# Fitting an antibody to an Lrp/AsnC ligand-binding domain

This site poses a problem of mixed chemistry. A short loop and an alanine-rich helix offer small side chains and backbone to pack against, while acidic and basic residues lie close by. A binder has to cover the nonpolar patches without leaving charges or polar groups badly paired.

The target is an Lrp/AsnC ligand binding domain-containing protein from Actinomycetota, and the binder is an antibody Fv. All structures here are computer models, and every binding outcome is predicted from them rather than measured.

Target sequence: MVQAYILIQTEVGKAAAVAAEIAGSPGVLSAEDVTGPYDVIVRAEAENVDQLGKMVTSRIQETEGITRTLTCPVVHL

Starting design: VH: QVQLQQSGPELVKPGASVKISCKASGYNFIKDWLSWVKQRPGEGPEWIGRILPEYDITSSTGKFKDKATLTADKSSNTAYIHLSSLTSEDSAVYFCARIDKNPSLDYWGQGTTLTVSS VL: DIQMTQSPASLSASVGEAVTITCRLSENTDSYLAWYQQKQGKSPQLLVYRASNLEEGVPSRFSGSGSGTQFSLKINSLQPEDFGTYYCQHAWLSTFTFGGGTKLEIK

Predicted structure:
Amino acid sequence: MVQAYILIQTEVGKAAAVAAEIAGSPGVLSAEDVTGPYDVIVRAEAENVDQLGKMVTSRIQETEGITRTLTCPVVHL
Amino acid sequence: QVQLQQSGPELVKPGASVKISCKASGYNFIKDWLSWVKQRPGEGPEWIGRILPEYDITSSTGKFKDKATLTADKSSNTAYIHLSSLTSEDSAVYFCARIDKNPSLDYWGQGTTLTVSS
Amino acid sequence: DIQMTQSPASLSASVGEAVTITCRLSENTDSYLAWYQQKQGKSPQLLVYRASNLEEGVPSRFSGSGSGTQFSLKINSLQPEDFGTYYCQHAWLSTFTFGGGTKLEIK
């Protein structure tokens, strides 16, 4: 299993709805609307990096109101 | 105890519309996803879509986007599926089911039989 | 769209035997696969979630396994109450997809 934080910018006024929609997805551990330069922070897991990438890409395509994402994989050093 | 209680059987004519209800109790209806499933006689279940009552967010498969409309009444903890322009292909049992965090469909309504005949 | 192939379509076995039902996906979308039992005239009931986790109250003779594109439900020591139809179900993003079902008849 790999984990990542996904930082999401949304259209104005859409953060809470985007967070709630994403929270219902398989592999999403949490999704919270936040203040700051990003609007939603997601913690997610997948079997491997390729599956994580598929989930993020497909989520962007499926969810209305997302304008930008930044994926930060968790490292174990 | 989670319960999903559906409205009774419907007999309707082709071209009509119908609204099936699913009343939830024993969990936080407003914050949890609820789904609808169609099952024709002798066939497997077919996923229709889901609703999150808190934000009135819905999604459905392309097959059902023009057939089914999902709504919820937060004050009565009741979800609805509205089916329009009915044909004999719409004759089936319709279930509501809660989506848990796993995700899976952990609690199901008893089903509502819809019969469309002339 | 994820295609699901469930096999066999029907199966007969005797009480006390073990059976295995399989579900194959057209592509790997992690292990978010569930198994349901449906008795005639009743709603489906959840048996297994996330491929291998037994739902509370389900007898330990049921077990799920698999990952990637191939998953199995095994029933050890069949009991008379185990007859019915079994469905696999996969979750991807906001969509659930069911397999075609396996009808299990007890001899």
């Amino acid at each position: 299993m790999v984990q990542a934080y996904i930082l999401i910018q949304t259209e104005v006024g859409k953060a809470a709805a985007v967070a709630a929609e994403i929270a219902g997805s398989p592999g999403v551990l949490s999704a919270e609307d936040v203040t700051g330069p990003y609007d939603v922070i997601v913690r997610a897991e997948a079997e491997n990096v390729d599956q994580l990438g598929k989930m993020v890409t497909s989520r962007i395509q499926e969810t209305e109101g997302i304008t930008r994402t930044l994926t930060c994989p968790v490292v174990h050093l | 105890q989670v319960q999903l209680q559906q409205s009774g059987p419907e007999l309707v004519k082709p071209g009509a519309s119908v609204k099936i209800s699913c009343k939830a109790s024993g969990y936080n209806f407003i914050k949890d996803w609820l789904s609808w499933v169609k099952q024709r006689p002798g066939e497997g279940p077919e996923w229709i879509g889901r609703i999150l009552p808190e934000y009135d967010i819905t999604s459905s498969t392309g097959k059902f986007k023009d057939k089914a409309t999902l709504t919820a009444d937060k004050s009565s903890n009741t979800a609805y599926i509205h089916l329009s322009s009915l044909t004999s292909e719409d004759s089936a049992v319709y279930f509501c089911a809660r989506i848990d965090k796993n995700p899976s469909l952990d609690y199901w309504g008893q089903g509502t039989t819809l019969t469309v005949s002339s | 769209d994820i295609q699901m192939t469930q096999s066999p379509a029907s199966l007969s076995a005797s009480v006390g035997e073990a059976v295995t039902i399989t579900c194959r996906l057209s592509e790997n979308t992690d292990s978010y696969l569930a198994w349901y039992q449906q008795k005639q005239g009743k709603s489906p009931q959840l048996l297994v979630y996330r491929a291998s986790n037994l739902e509370e109250g389900v007898p330990s003779r049921f077990s799920g396994s698999g990952s990637g594109t191939q998953f199995s439900l095994k029933i050890n020591s069949l009991q008379p109450e185990d007859f019915g139809t079994y469905y696999c179900q996969h979750a991807w993003l906001s969509t659930f997809t069911f397999g075609g079902g396996t009808k299990l008849e007890i001899k």

H: and L: mark the antibody's heavy and light chains, each numbered sequentially. Residues without a prefix belong to the target. Each candidate is built on the best design so far and compared with it.

## The CDR3 loops around Ser25 and Arg59

The first candidate combines H:P103S in CDR-H3 with L:S94D in CDR-L3 and is predicted to bind more tightly than the start. H:Pro103 packs against Pro26, whereas serine only grazes Gly24 and Pro26. L:Ser94 hydrogen-bonds to Glu62, while aspartate instead forms a salt bridge with Arg59 and a hydrogen bond with Ser25, packing against both. A carboxylate suits these partners, but this pairing cannot assign the credit. Both mutations are kept.

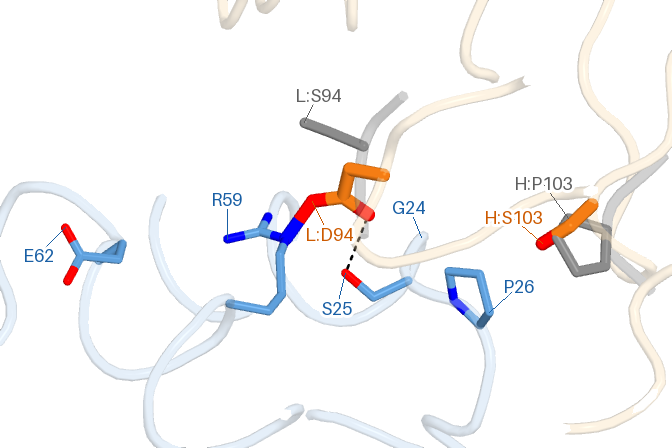
L:S94D and H:P103S near Gly24, Ser25, Pro26, Arg59 and Glu62, with old side chains gray, new ones orange and target residues blue. These views use one predicted model apiece and draw its polar contacts as dashes; the text counts only contacts that most of the models share.

L:F96Y, also in CDR-L3, is expected to help and is carried forward. Phenylalanine has no steady target contact, and tyrosine, longer by a hydroxyl, just reaches Gly24. Elsewhere, L:Ser31 gains a backbone hydrogen bond to Glu47. With so little direct contact, the benefit may come from how the antibody settles against the target.

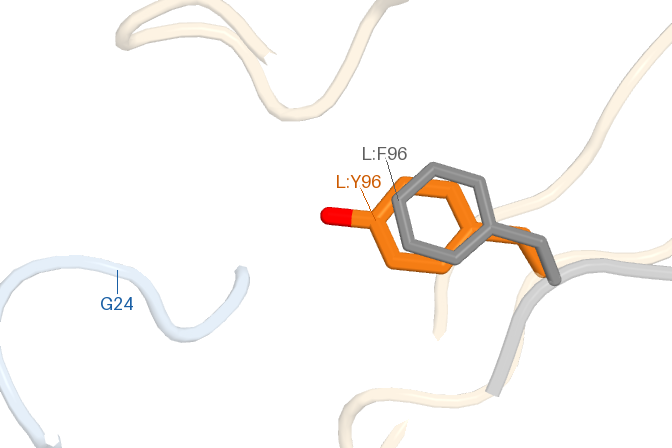
L:F96Y near Gly24.

Next door, L:T95W underperforms in silico and is dropped. Neither threonine nor tryptophan touches the target steadily, so contacts do not explain the loss. The bulky indole may be awkward for the loop itself.

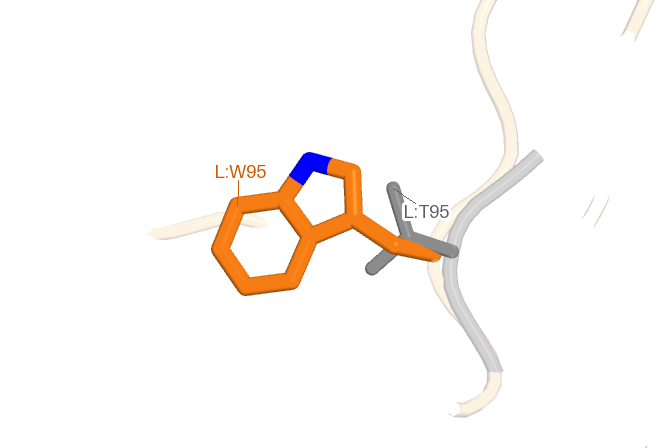
L:T95W, with no target residue close enough to draw.

## CDR-L1 against Pro26 and Gly27

The CDR-L1 pair L:E27N and L:Y32A is predicted to bind far more weakly and is discarded. Beforehand, L:Glu27 only brushes Lys54, while L:Tyr32 packs on Pro26 and Gly27 and hydrogen-bonds to Glu45. The candidate cannot be placed reliably on the target, so its new contacts are unknown. Losing the ring is the likelier cause, although both mutations could contribute.

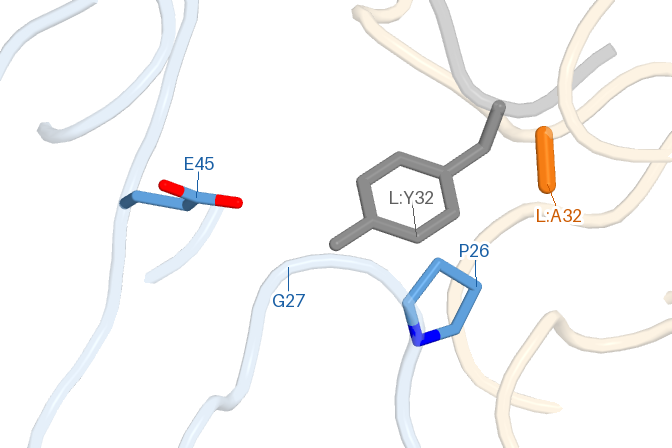
L:Y32A near Pro26, Gly27 and Glu45.

On its own, L:Y32V is expected to hurt greatly, so tyrosine stays. Valine still packs on Pro26 but loses Gly27 and the bond to Glu45, and neighboring L:Ser31 loses its hydrogen bonds to Glu47. Hydrophobicity alone seems insufficient here. Tyrosine offers both a flat face to lay over proline and glycine and a hydroxyl to reach polar partners.

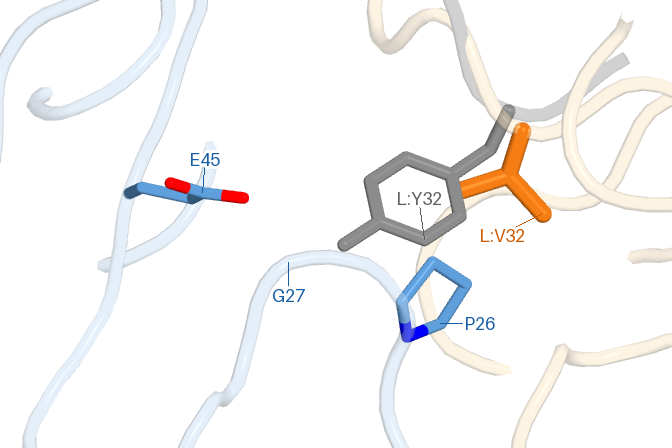
L:Y32V near Pro26, Gly27 and Glu45.

## The heavy chain from Glu21 to Val28

Combining H:W33Y in CDR-H1 with H:S103M gives a candidate that underperforms in silico and is set aside. H:Trp33 packs on Glu21 and Gly24; tyrosine keeps Gly24 and hydrogen-bonds to the Glu21 backbone. Methionine extends serine's contact with Pro26 to Gly24 and Ser25. However, L:Asp94 loses Ser25 and sits near Glu21 and Glu62, where repulsion may offset the new contacts. Neither mutation can be blamed individually.

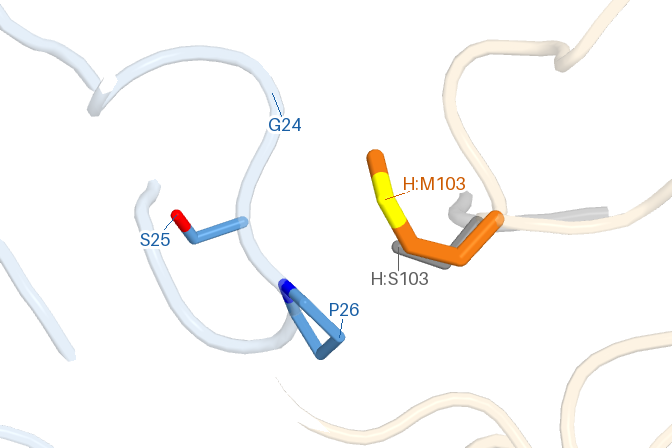
H:S103M near Gly24, Ser25 and Pro26.

H:S103W leaves predicted binding about the same, and serine is retained. Where serine packs only on Pro26, tryptophan covers Ser25 through Val28 and hydrogen-bonds to the Ser25 backbone. There is evidently room in the model for a large side chain, but the contacts do not reveal why filling it earns nothing.

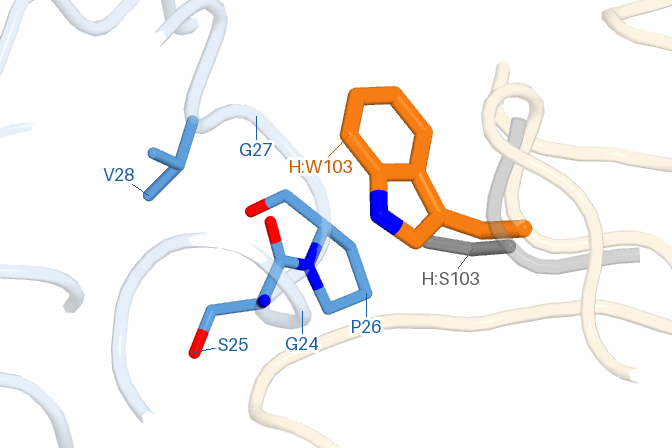
H:S103W along Gly24, Ser25, Pro26, Gly27 and Val28.

## Around Glu21, Pro26 and Arg59

With L:D94N, the antibody is predicted to bind more weakly, so aspartate remains. Asparagine hydrogen-bonds to Arg59 and Glu62 but gives up the Arg59 salt bridge and the contacts with Ser25. Because the two side chains are nearly the same size, this is a useful test of charge, and it suggests that the carboxylate matters.

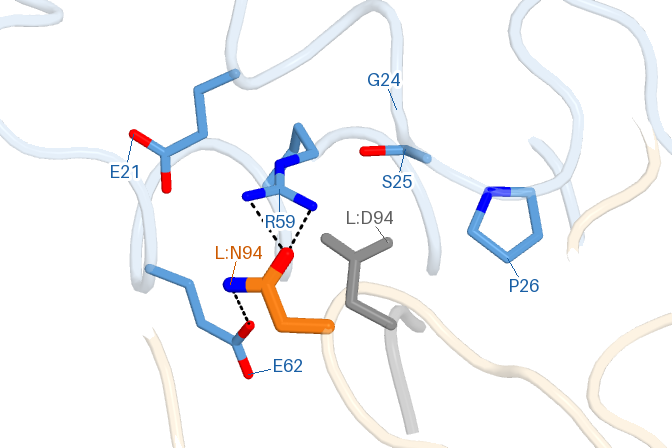
L:D94N among Glu21, Gly24, Ser25, Pro26, Arg59 and Glu62.

H:I57W in CDR-H2, together with L:Y32K, underperforms by a wide margin in silico and is not kept. H:Ile57 originally packs on Glu21, and L:Tyr32 on Pro26 and Gly27, but the candidate yields no trustworthy arrangement to compare. Lysine could in principle pair with Glu45, yet it lacks the ring, as do alanine and valine. Tryptophan may also crowd the helix, though its effect cannot be separated.

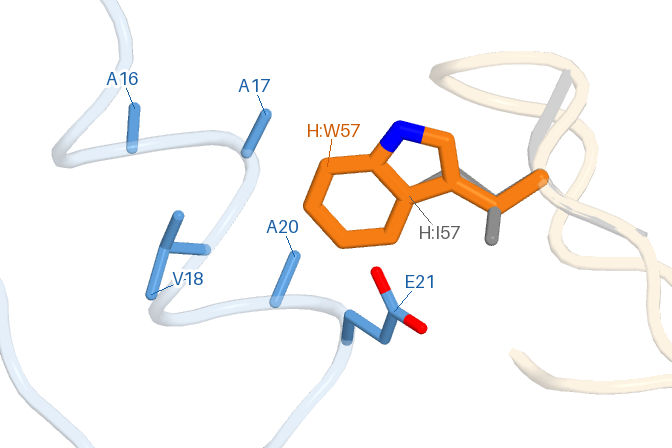
H:I57W, laid onto the earlier design's pose, near Ala16, Ala17, Val18, Ala20 and Glu21.

L:L93Y in CDR-L3 is expected to hurt, and leucine is retained. Leucine packs on Arg59, while tyrosine adds Ser25, Ile60 and a hydrogen bond to Thr63. Meanwhile, L:Asp30 and L:Ser31 each lose a hydrogen bond with Glu47. The larger ring may shift the light chain, buying local contacts at the expense of distant ones.

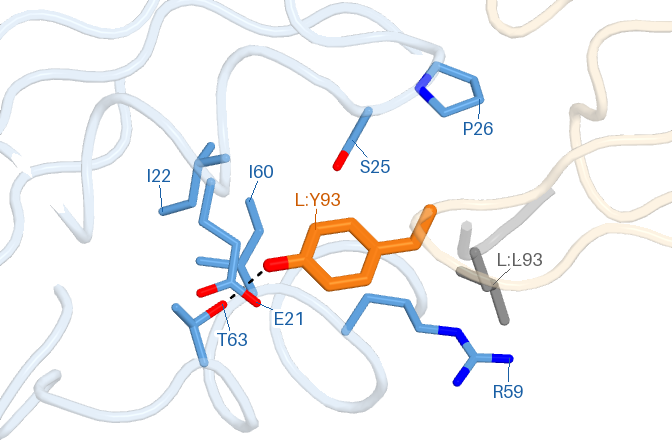
L:L93Y near Ser25, Pro26, Arg59, Ile60 and Thr63.

The candidate carrying L:Y96A is predicted to bind more weakly and is discarded. Alanine gives up only a faint touch on Gly24, but L:Asp94 also loses its Arg59 salt bridge and its hold on Ser25. Those contacts are present with either phenylalanine or tyrosine at L:96, suggesting that an aromatic ring here braces CDR-L3.

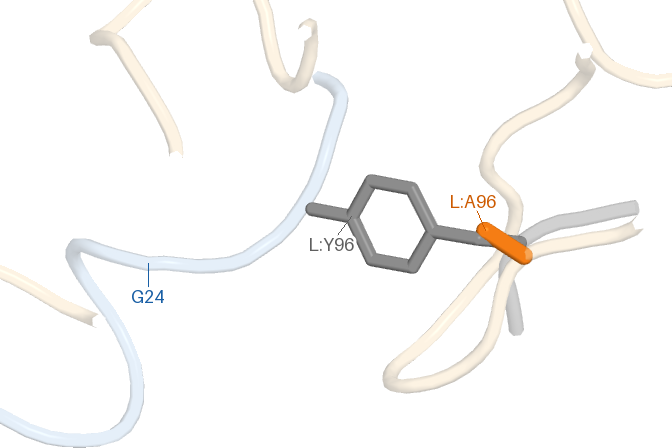
L:Y96A near Gly24.

## The helices bearing Gln51, Glu21 and Arg59

L:T29V in CDR-L1 strongly outperforms the best design so far in silico and is carried forward. Swapping a hydroxyl for a methyl hardly changes the direct contact, since both residues merely graze Gln51. The neighbors change more: L:Asn28 and L:Asp30 gain hydrogen bonds to Gln51, and L:Asn28 also packs against it. Valine may seat the loop better, outweighing losses such as the hydrogen bond from H:Arg50 to the Gly24 backbone.

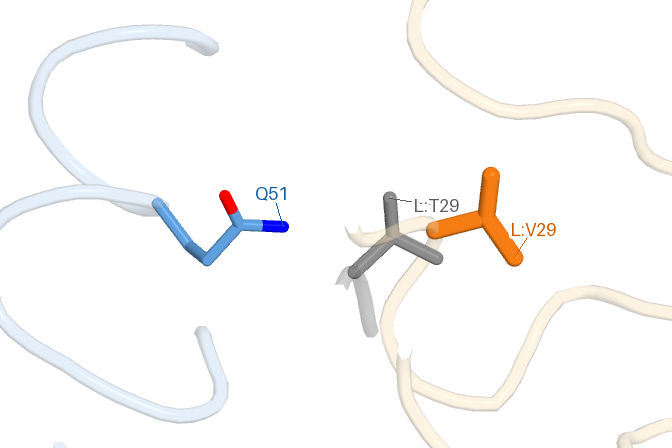
L:T29V near Gln51.

Pairing H:W33I with L:V29L is expected to hurt substantially, and neither is kept. Isoleucine loses tryptophan's packing on Glu21 and only skims Gly24. Leucine brushes Lys54 as well as Gln51, while L:Asn28 loses its packing on Gln51 and its hydrogen bond to Glu47. The missing indole, a displaced CDR-L1, or both could be responsible.

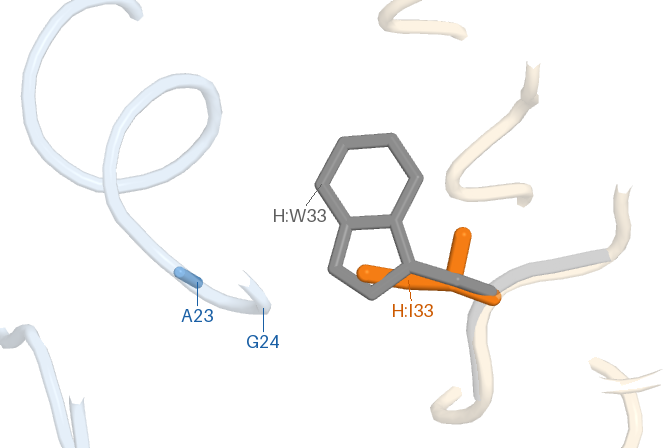
H:W33I near Ala23 and Gly24, with the old binder laid onto the new pose.

H:I57V performs about equally in silico, so isoleucine stays. Both side chains pack on Glu21, which suggests that isoleucine's extra carbon contributes little.

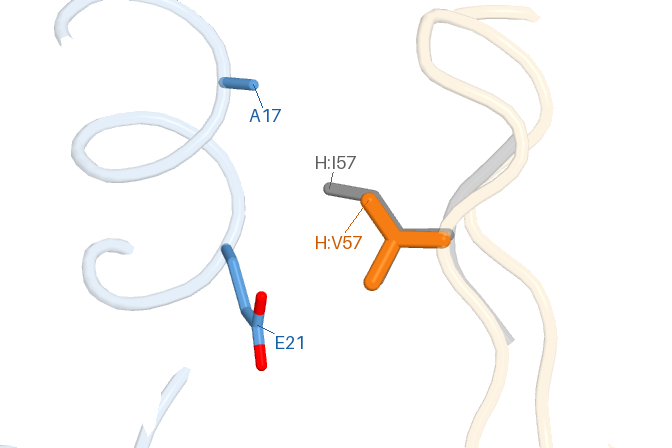
H:I57V near Ala17 and Glu21.

With L:L93G and L:D94S together, binding is predicted to be much weaker, and the pair is dropped. Leucine's packing on Met55 and Arg59 disappears, as do aspartate's salt bridge and Ser25 contacts. Glycine and serine each barely reach Arg59, and glycine may also loosen the loop. The loss fits the asparagine result at L:94, but the share due to each mutation is unknown.

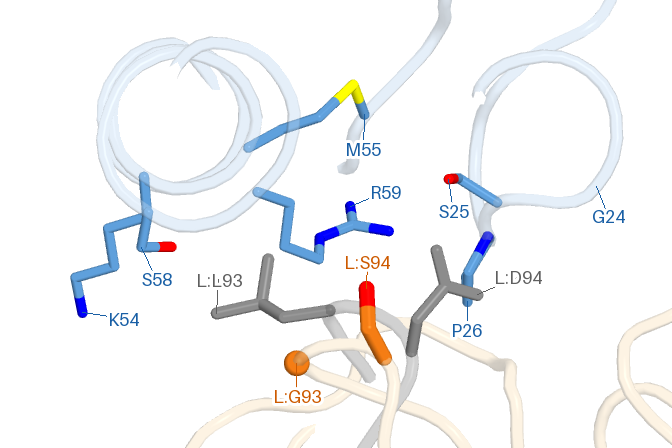
L:L93G and L:D94S near Ser25, Pro26, Met55, Ser58 and Arg59.

## The whole interface

The best design overall carries H:P103S, L:T29V, L:S94D and L:F96Y. It is predicted to bind far more tightly than the start, and its interface is modeled with confidence.

Final design: VH: QVQLQQSGPELVKPGASVKISCKASGYNFIKDWLSWVKQRPGEGPEWIGRILPEYDITSSTGKFKDKATLTADKSSNTAYIHLSSLTSEDSAVYFCARIDKNSSLDYWGQGTTLTVSS VL: DIQMTQSPASLSASVGEAVTITCRLSENVDSYLAWYQQKQGKSPQLLVYRASNLEEGVPSRFSGSGSGTQFSLKINSLQPEDFGTYYCQHAWLDTYTFGGGTKLEIK

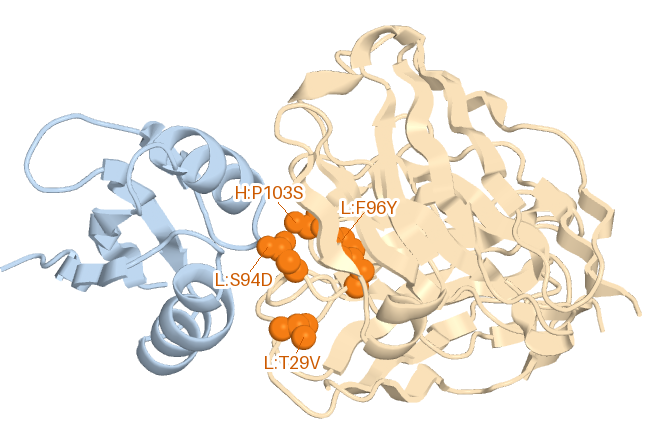
The whole final complex, with the target pale blue, the binder pale orange and side chains that differ from the start as orange spheres.

The predictions favor tyrosine at L:32 lying over Pro26 and Gly27, and aspartate at L:94 engaging Arg59 and Ser25, with a medium-sized leucine beside it at L:93. They also favor residues that seem to support the loops: tyrosine at L:96, and valine at L:29, whose polar neighbors hold Gln51 and Glu47. L:Trp92 packs on Pro26, Gln51 and Met55, while H:Leu52 and H:Tyr55 cover the helix around Ala20, though these three are untested.

H:Trp33 on Glu21 is worth keeping, with the caveat that it is only ever replaced alongside another mutation. H:57 accepts isoleucine or valine, and H:103 serine or tryptophan. The models argue against removing the ring at L:32 or L:96, neutralizing L:94, or putting a large aromatic at L:93 or L:95. On this target, extra contact is not enough, and a mutation has to be judged by what happens to its neighbors too.